Side-chain swaps in a minibinder against precorrin-2 dehydrogenase

The target was precorrin-2 dehydrogenase from Lachnospiraceae: MGYFPLYTDIRHFRILMVGGGAIALRRLKTLQMFHEHITVISPSVCKEIEDMVLEGFVTWISRSYVSGDLKNFDMVLAATDDREVNHIIFLEARREKIPVNISDCKEECSFYFPSVIKDGDIVIGVTSGGADHKKTKQTADRIRSLIWNQKD

The starting minibinder had this sequence: GLSPEELERRERERERDRRFAEAADAAYNLAEATDDVEKLERLVRLFGKAMERAARQGVKPDSPMGRYLAQKMEQLEEIYARKAKEAGL

Here is the predicted structure of the unmutated complex.
Amino acid sequence: MGYFPLYTDIRHFRILMVGGGAIALRRLKTLQMFHEHITVISPSVCKEIEDMVLEGFVTWISRSYVSGDLKNFDMVLAATDDREVNHIIFLEARREKIPVNISDCKEECSFYFPSVIKDGDIVIGVTSGGADHKKTKQTADRIRSLIWNQKD
Amino acid sequence: GLSPEELERRERERERDRRFAEAADAAYNLAEATDDVEKLERLVRLFGKAMERAARQGVKPDSPMGRYLAQKMEQLEEIYARKAKEAGL
């Protein structure tokens, strides 16, 4: 069956990212195309996320996630390297009925984070629902190439 | 008194202003802590992007926050110029 694509206006969402590594960075780069501010909770963040703080796109809270951190957020993405922390975030998001993406467990996700291609007002999401990450990336790259060639 | 809508709008603006003040203070603190001229140039460029983002979110140049951000940019540029000169550039 697959996942039905929905397009959501997130411009006014208060979004929490938990984690500061490569997965968090990829998600933030995608979200930056649609949003002006994300809160990040992580003890440390990579250099590129530090740049996002300096750009005013990210507010960084330099500590670990603690219970109750989801209060006042509309959406959460958990991208830590700690399975237990990610699972706790899932449980709390479910209790609070907050949409959640968990980087290391698709069964805990209430929404998928697709490969996103944005060309002006055109937005294309590509996902296999986690079935084939390589094919998803290859397909997205082919679409990007087609769009780029049509611009000349 | 103020309406609930006006109170909410003011709270959003205070939160916005806090965010950009934190970005400005972070940029300033990093600029003071480094002698790396390439890093200083990058800090100035990144904070320029922050000022553009603040403007898109409604910060007016002649507002208290707009003047604060402009003052911080001037301070960053002064640090960059001074440390570039100290490095022989």

Every structure and binding effect described here was predicted by computer, not measured.

The first mutant combined R to Y at position 19 with R to K at position 53, and predicted binding stayed about level with the start. In the binder's second helix, R53 had formed a salt bridge with target E36, hydrogen-bonded to the backbone of target E55 and rested against target G56 and F57. Lysine kept no lasting contact. The binder settled into a different pose, in which position 19, on its first helix, left target H37 for target T39, T59 and I61, hydrogen-bonding to both threonines. The starting design remained the baseline, the best design so far.

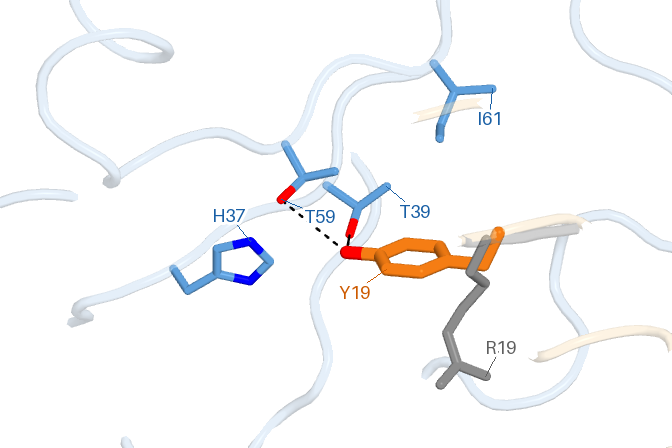
R to Y at position 19, with the old binder laid onto the new pose, the old side chain gray, the new one orange and target H37, T39, T59 and I61 blue. Only one of the repeated predictions is pictured each time, with dashes for its possible hydrogen bonds; only those that persist from model to model count as bonds in the text.

Made alone, R to K at position 53 caused a large predicted loss. The binder could no longer be placed reliably on the target. Lysine keeps the positive charge but lacks arginine's flat guanidinium group, which can donate several hydrogen bonds at once, so charge alone was probably insufficient here. The tyrosine in the previous mutant had apparently compensated by supporting another pose.

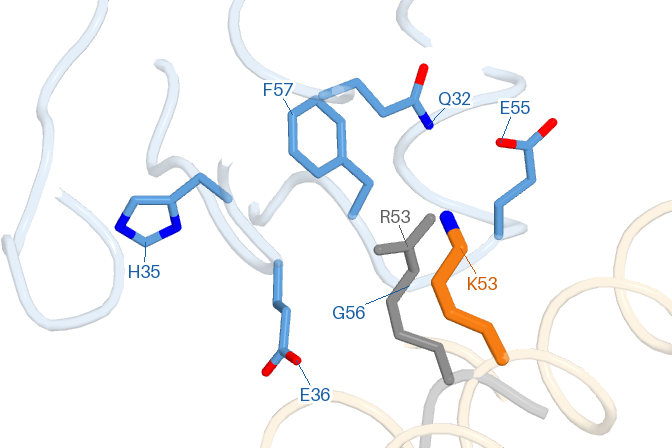
R to K at position 53, with target Q32, H35, E36, E55, G56 and F57.

Pairing R to W at position 19 with R to N at position 56 brought a large predicted gain. Tryptophan lay against target H37, as arginine had, while asparagine in the second helix gave up a salt bridge to target E36. Binder R53 lost its packing on target G56 but added a hydrogen bond to the backbone of target E36. Binder R12 also reached target H12, and binder A23 met target L54. A broad, rigid indole may suit the histidine better than a flexible arginine does, although this mutant did not separate the swaps. Both entered the baseline.

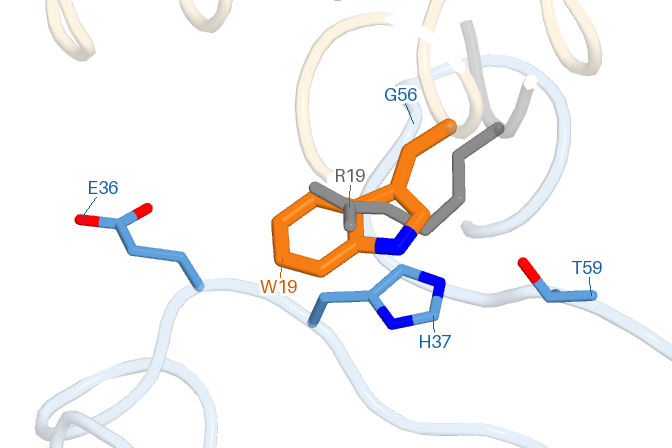
R to W at position 19, with target E36, H37, G56 and T59.

L to I at position 43 gave a predicted gain. Either side chain packed from the second helix against target L54, so the differences lay nearby: binder L30 picked up target E50, and binder A23 eased away from target L54. Isoleucine branches closer to the backbone, which may have adjusted how the helices sat around that leucine. The swap was carried forward.

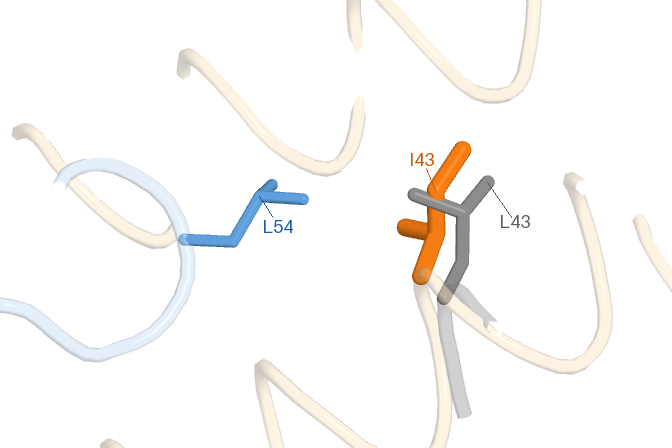
L to I at position 43, with target L54.

The next mutant carried F to L at position 20 and L to D at position 46, and the result was a large predicted loss. Binder F20 had covered target G56, while binder L46 had lain across target D51, L54 and E55. No dependable pose emerged for the mutant. Aspartate would put a negative charge between two acidic target residues, and leucine might cover the glycine less well than a flat ring. Either swap could have been responsible, and neither was kept.

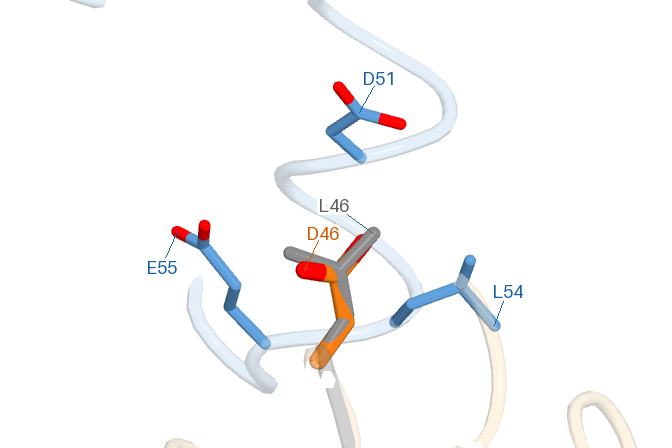
L to D at position 46, with the mutant laid onto the earlier design's pose beside target D51, L54 and E55.

E to D at position 22, together with Q to L at position 57, produced a predicted gain. On the first helix, the shorter aspartate preserved a hydrogen bond to target T59 and also packed against it. On the second, leucine gave up glutamine's hydrogen bond to target E36 but still leaned on that residue. Binder W19 now touched target E36 too, and binder K39 formed a salt bridge with target E50. Binder R53 traded its packing on target E55 and F57 for a hydrogen bond to the backbone of target G56. The benefit may have been spread over these adjustments, and the pair joined the baseline together.

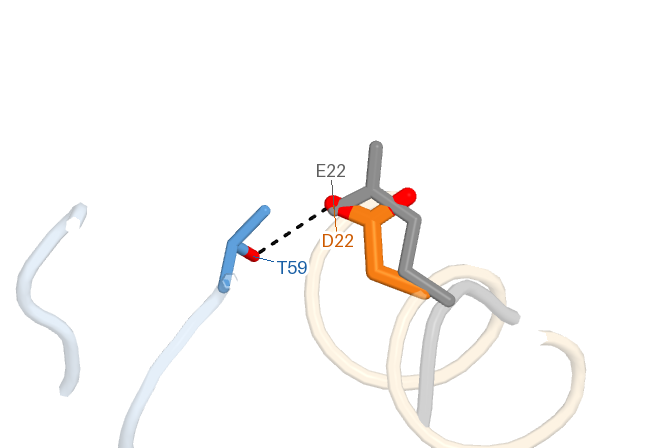
E to D at position 22, with target T59.

Combining W to R at position 19 with K to E at position 39 led to a large predicted loss. Arginine still touched target H37 and hydrogen-bonded to the backbone of target E36 and G56, but tryptophan's packing on E36 was gone. Glutamate, on the second helix, paired with target K47 where lysine had paired with target E50. Binder R12 and D22 also let go of target H12 and T59, respectively. The new polar contacts apparently could not replace those given up, and the baseline stood.

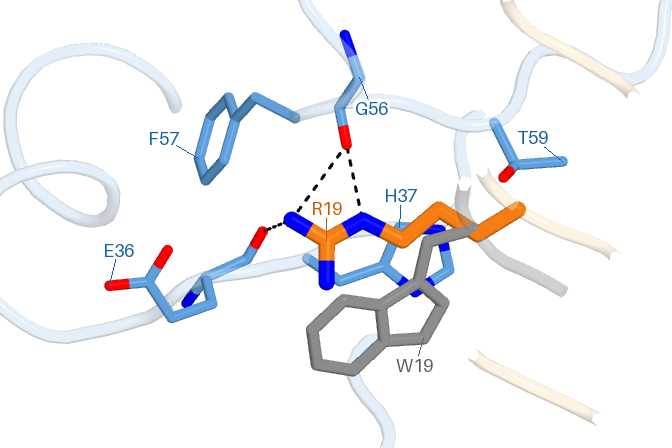
W to R at position 19, with target E36, H37, G56, F57 and T59.

A to H at position 26 left predicted binding essentially unchanged. This alanine in the first helix had only grazed target V53 and L54. Histidine packed against both, reached target W60 and hydrogen-bonded to target E50, while binder K39 lost its salt bridge to that glutamate. The added contacts may simply have offset the missing one, and alanine was retained.

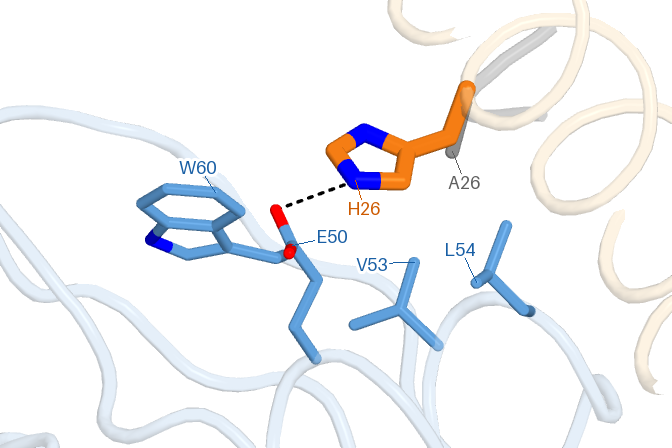
A to H at position 26, with target E50, V53, L54 and W60.

With L to F at position 30 and L to M at position 46, there was no clear predicted gain or loss. Phenylalanine held the first helix's contacts with target E50 and L54 and extended to target W60. Methionine covered target D51, L54 and E55 just as leucine had, and binder R53 regained target F57. Both sites seemed to accept another nonpolar side chain without profiting from it, so the baseline kept its leucines.

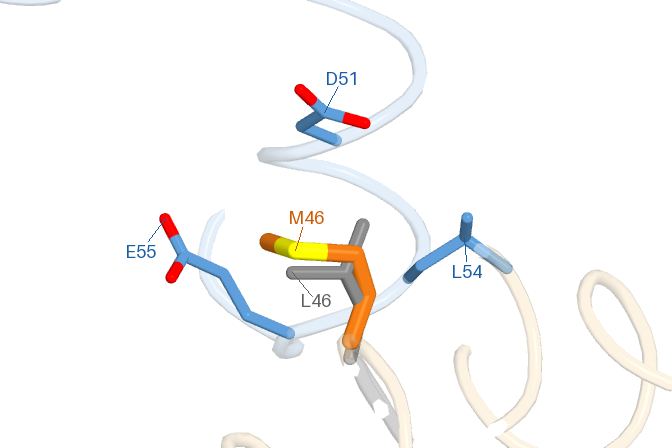
L to M at position 46, with target D51, L54 and E55.

A mutant with R to Y at position 12 and L to R at position 57 was predicted to bind about as well as the baseline. Position 12, in the first helix, moved from target H12 to target E36, where tyrosine packed and made a hydrogen bond. The new arginine formed a salt bridge with the same glutamate, but binder R53 lost its own. The binder's side chains may have been competing for one carboxylate. Neither swap was adopted.

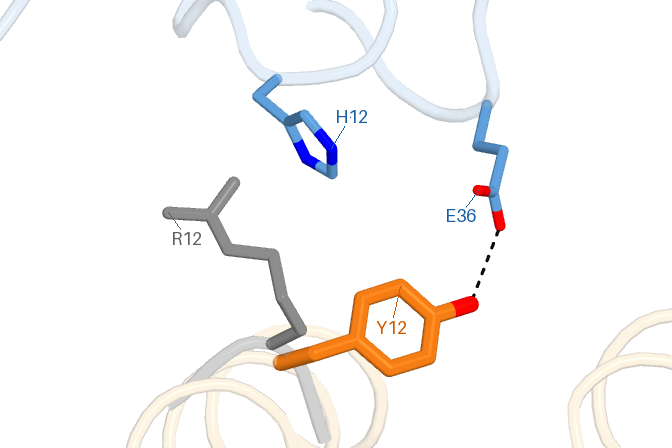
R to Y at position 12, with target H12 and E36.

F to I at position 47 resulted in a large predicted loss. Both side chains only brushed target L54 from the second helix, so direct contact did not explain it. Elsewhere, binder D22 parted from target T59, binder K39 lost its salt bridge to target E50, and binder A23 moved against target L54. The phenylalanine may have braced the binder's helices so that other residues met their partners. It stayed in the baseline.

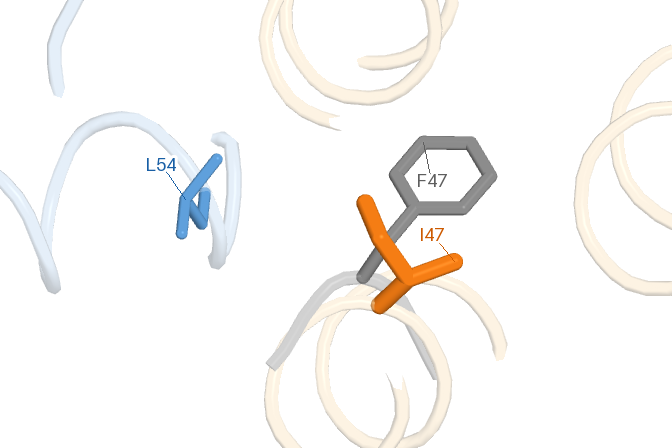
F to I at position 47, with target L54.

Swapping D to S at position 22 made little predicted difference. Aspartate had packed against target T59 and hydrogen-bonded to it, whereas serine scarcely reached it. That hydrogen bond therefore seemed dispensable, a reason for caution in blaming earlier losses on its disappearance. The baseline kept aspartate.

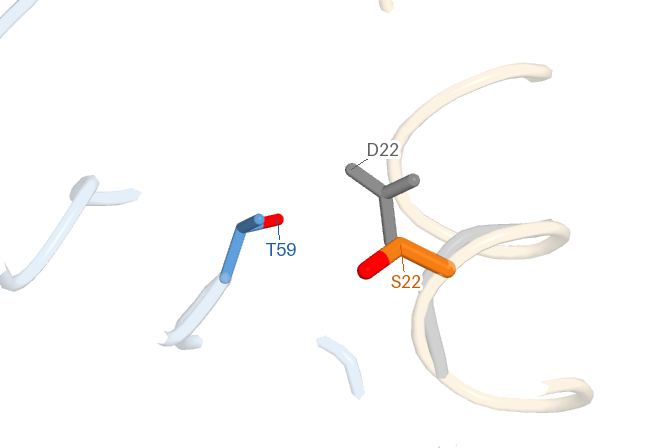
D to S at position 22, with target T59.

A to V at position 23 came with L to Y at position 46, and the mutant showed a large predicted loss. The binder adopted another pose. Its position 23, in the first helix, shifted from the fringe of target V53, L54 and G56 to that of target T59, W60 and I61. Tyrosine left the leucine's site on target D51, L54 and E55 to touch target V53 and hydrogen-bond to the backbone of target W60. One or both replacements were perhaps too bulky for the original fit, and both were dropped.

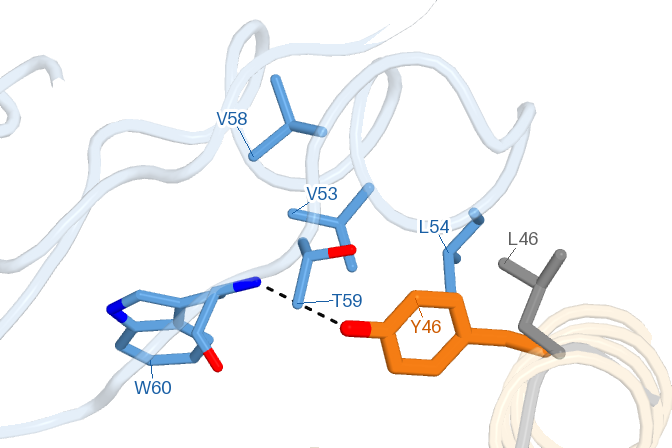
L to Y at position 46, with the old binder laid onto the new pose beside target V53, L54, V58, T59 and W60.

On its own, K to E at position 39 was roughly neutral for predicted binding. The salt bridge to target E50 gave way to one with target K47, although the new glutamate sat near the like charge of E50. With both charges on offer, this part of the target seemed to accept either partner. The result also pointed to the removal of binder W19 as the likelier cause of the loss when those swaps were paired. Lysine stayed.

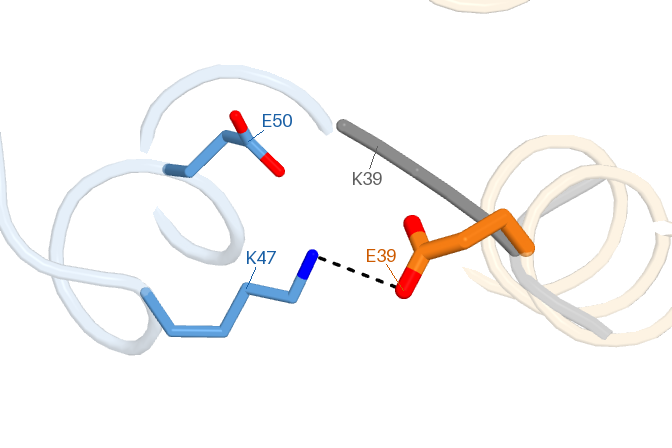
K to E at position 39, with target K47 and E50.

When R to M at position 12 was joined by A to E at position 23, a large predicted loss followed. The pose changed, methionine found no lasting replacement for arginine's contact with target H12, and glutamate ended up against target T59. Binder A23 had sat just off target V53, L54 and G56, where a long, charged side chain may have been hard to fit. The swaps were not tested separately, and the baseline took neither.

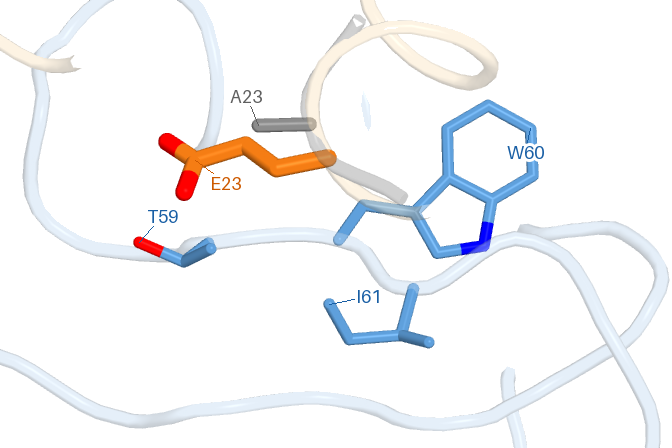
A to E at position 23, with the old binder laid onto the new pose beside target T59, W60 and I61.

The single swap of W to S at position 19 gave a large predicted loss. Serine still touched target H37 but no longer packed on target E36. Here tryptophan's contribution was isolated, and it probably came from a broad ring covering both target residues, something neither serine nor arginine did. Tryptophan was retained.

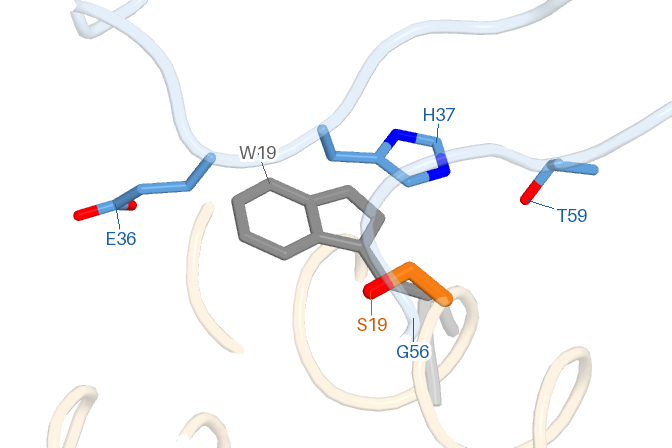
W to S at position 19, with target E36, H37, G56 and T59.

After E to K at position 38, predicted binding held steady. Neither side chain made a persistent contact with the target from this spot on the second helix, which probably explains why reversing the charge mattered so little. The baseline was unchanged.

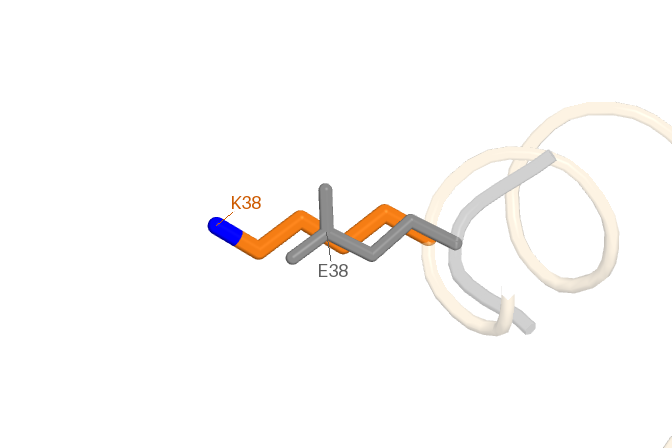
E to K at position 38, with no target residue close enough to be drawn.

R to Q at position 42 plus A to L at position 50 yielded a large predicted loss. Both sites lay on the second helix. Binder R42 had formed salt bridges with target E50 and D51, despite resting against the like-charged target K47, and glutamine managed only a hydrogen bond to D51. Leucine extended alanine's contact with target E55 to target G56 and added a backbone hydrogen bond to E55. Binder K49 and R53 gained contacts too, but in the first helix R12 left target H12, W19 came off target E36 and D22 lost its hydrogen bond to target T59. Weaker charge pairing, a tilt forced by the larger leucine, or both could account for the outcome. Neither swap was kept.

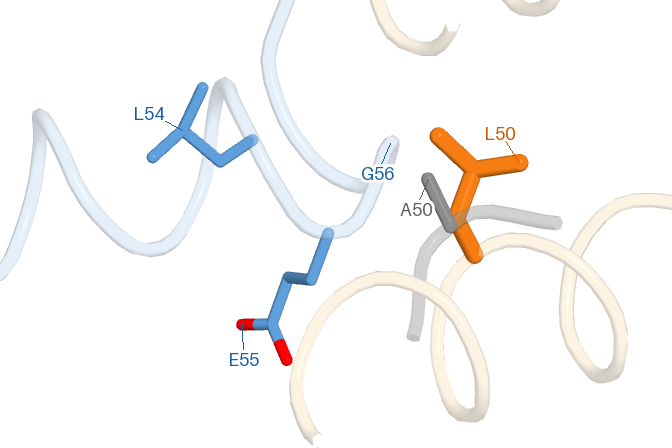
A to L at position 50, with target L54, E55 and G56.

The best design overall carried R to W at position 19, E to D at position 22, L to I at position 43, R to N at position 56 and Q to L at position 57. It showed a large predicted gain over the start, and its interface was modelled with confidence.

Its sequence was: GLSPEELERRERERERDRWFADAADAAYNLAEATDDVEKLERIVRLFGKAMERAANLGVKPDSPMGRYLAQKMEQLEEIYARKAKEAGL

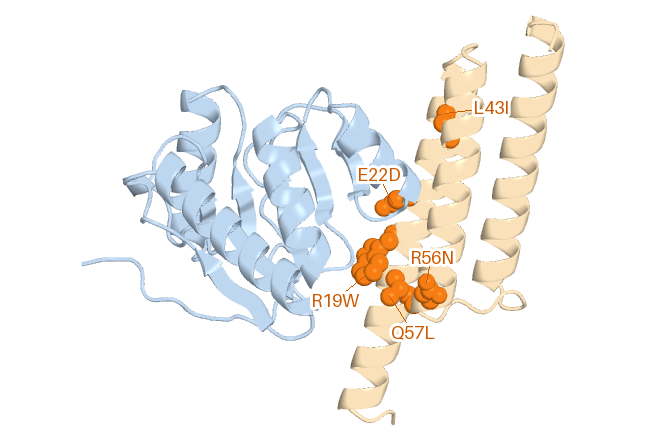
The whole final complex, with the target pale blue, the binder pale orange and the side chains that differ from the start as orange spheres.

Against this target, the predictions most clearly favored tryptophan at binder position 19, spread over target E36 and H37, and arginine at position 53, bonded to target E36 and the backbone of target E55 and G56. Around target L54 they favored nonpolar binder side chains: isoleucine over leucine at 43, leucines at 30 and 46 (or phenylalanine and methionine together), and phenylalanine at 47, probably as internal support. Paired swaps gave less certain backing to phenylalanine at binder position 20, leucine at 57, arginine at 42 facing target E50 and D51, and small residues at 23 and 50. Binder positions 22, 26, 38 and 39 tolerated the single swaps tried there.

The predictions argued against serine or arginine at binder position 19, lysine alone at 53 and isoleucine at 47, and more tentatively against aspartate or tyrosine at 46 and extra bulk at 23 or 50. They favored preserving the fit of both helices, since new contacts in one place often came at the expense of contacts in another.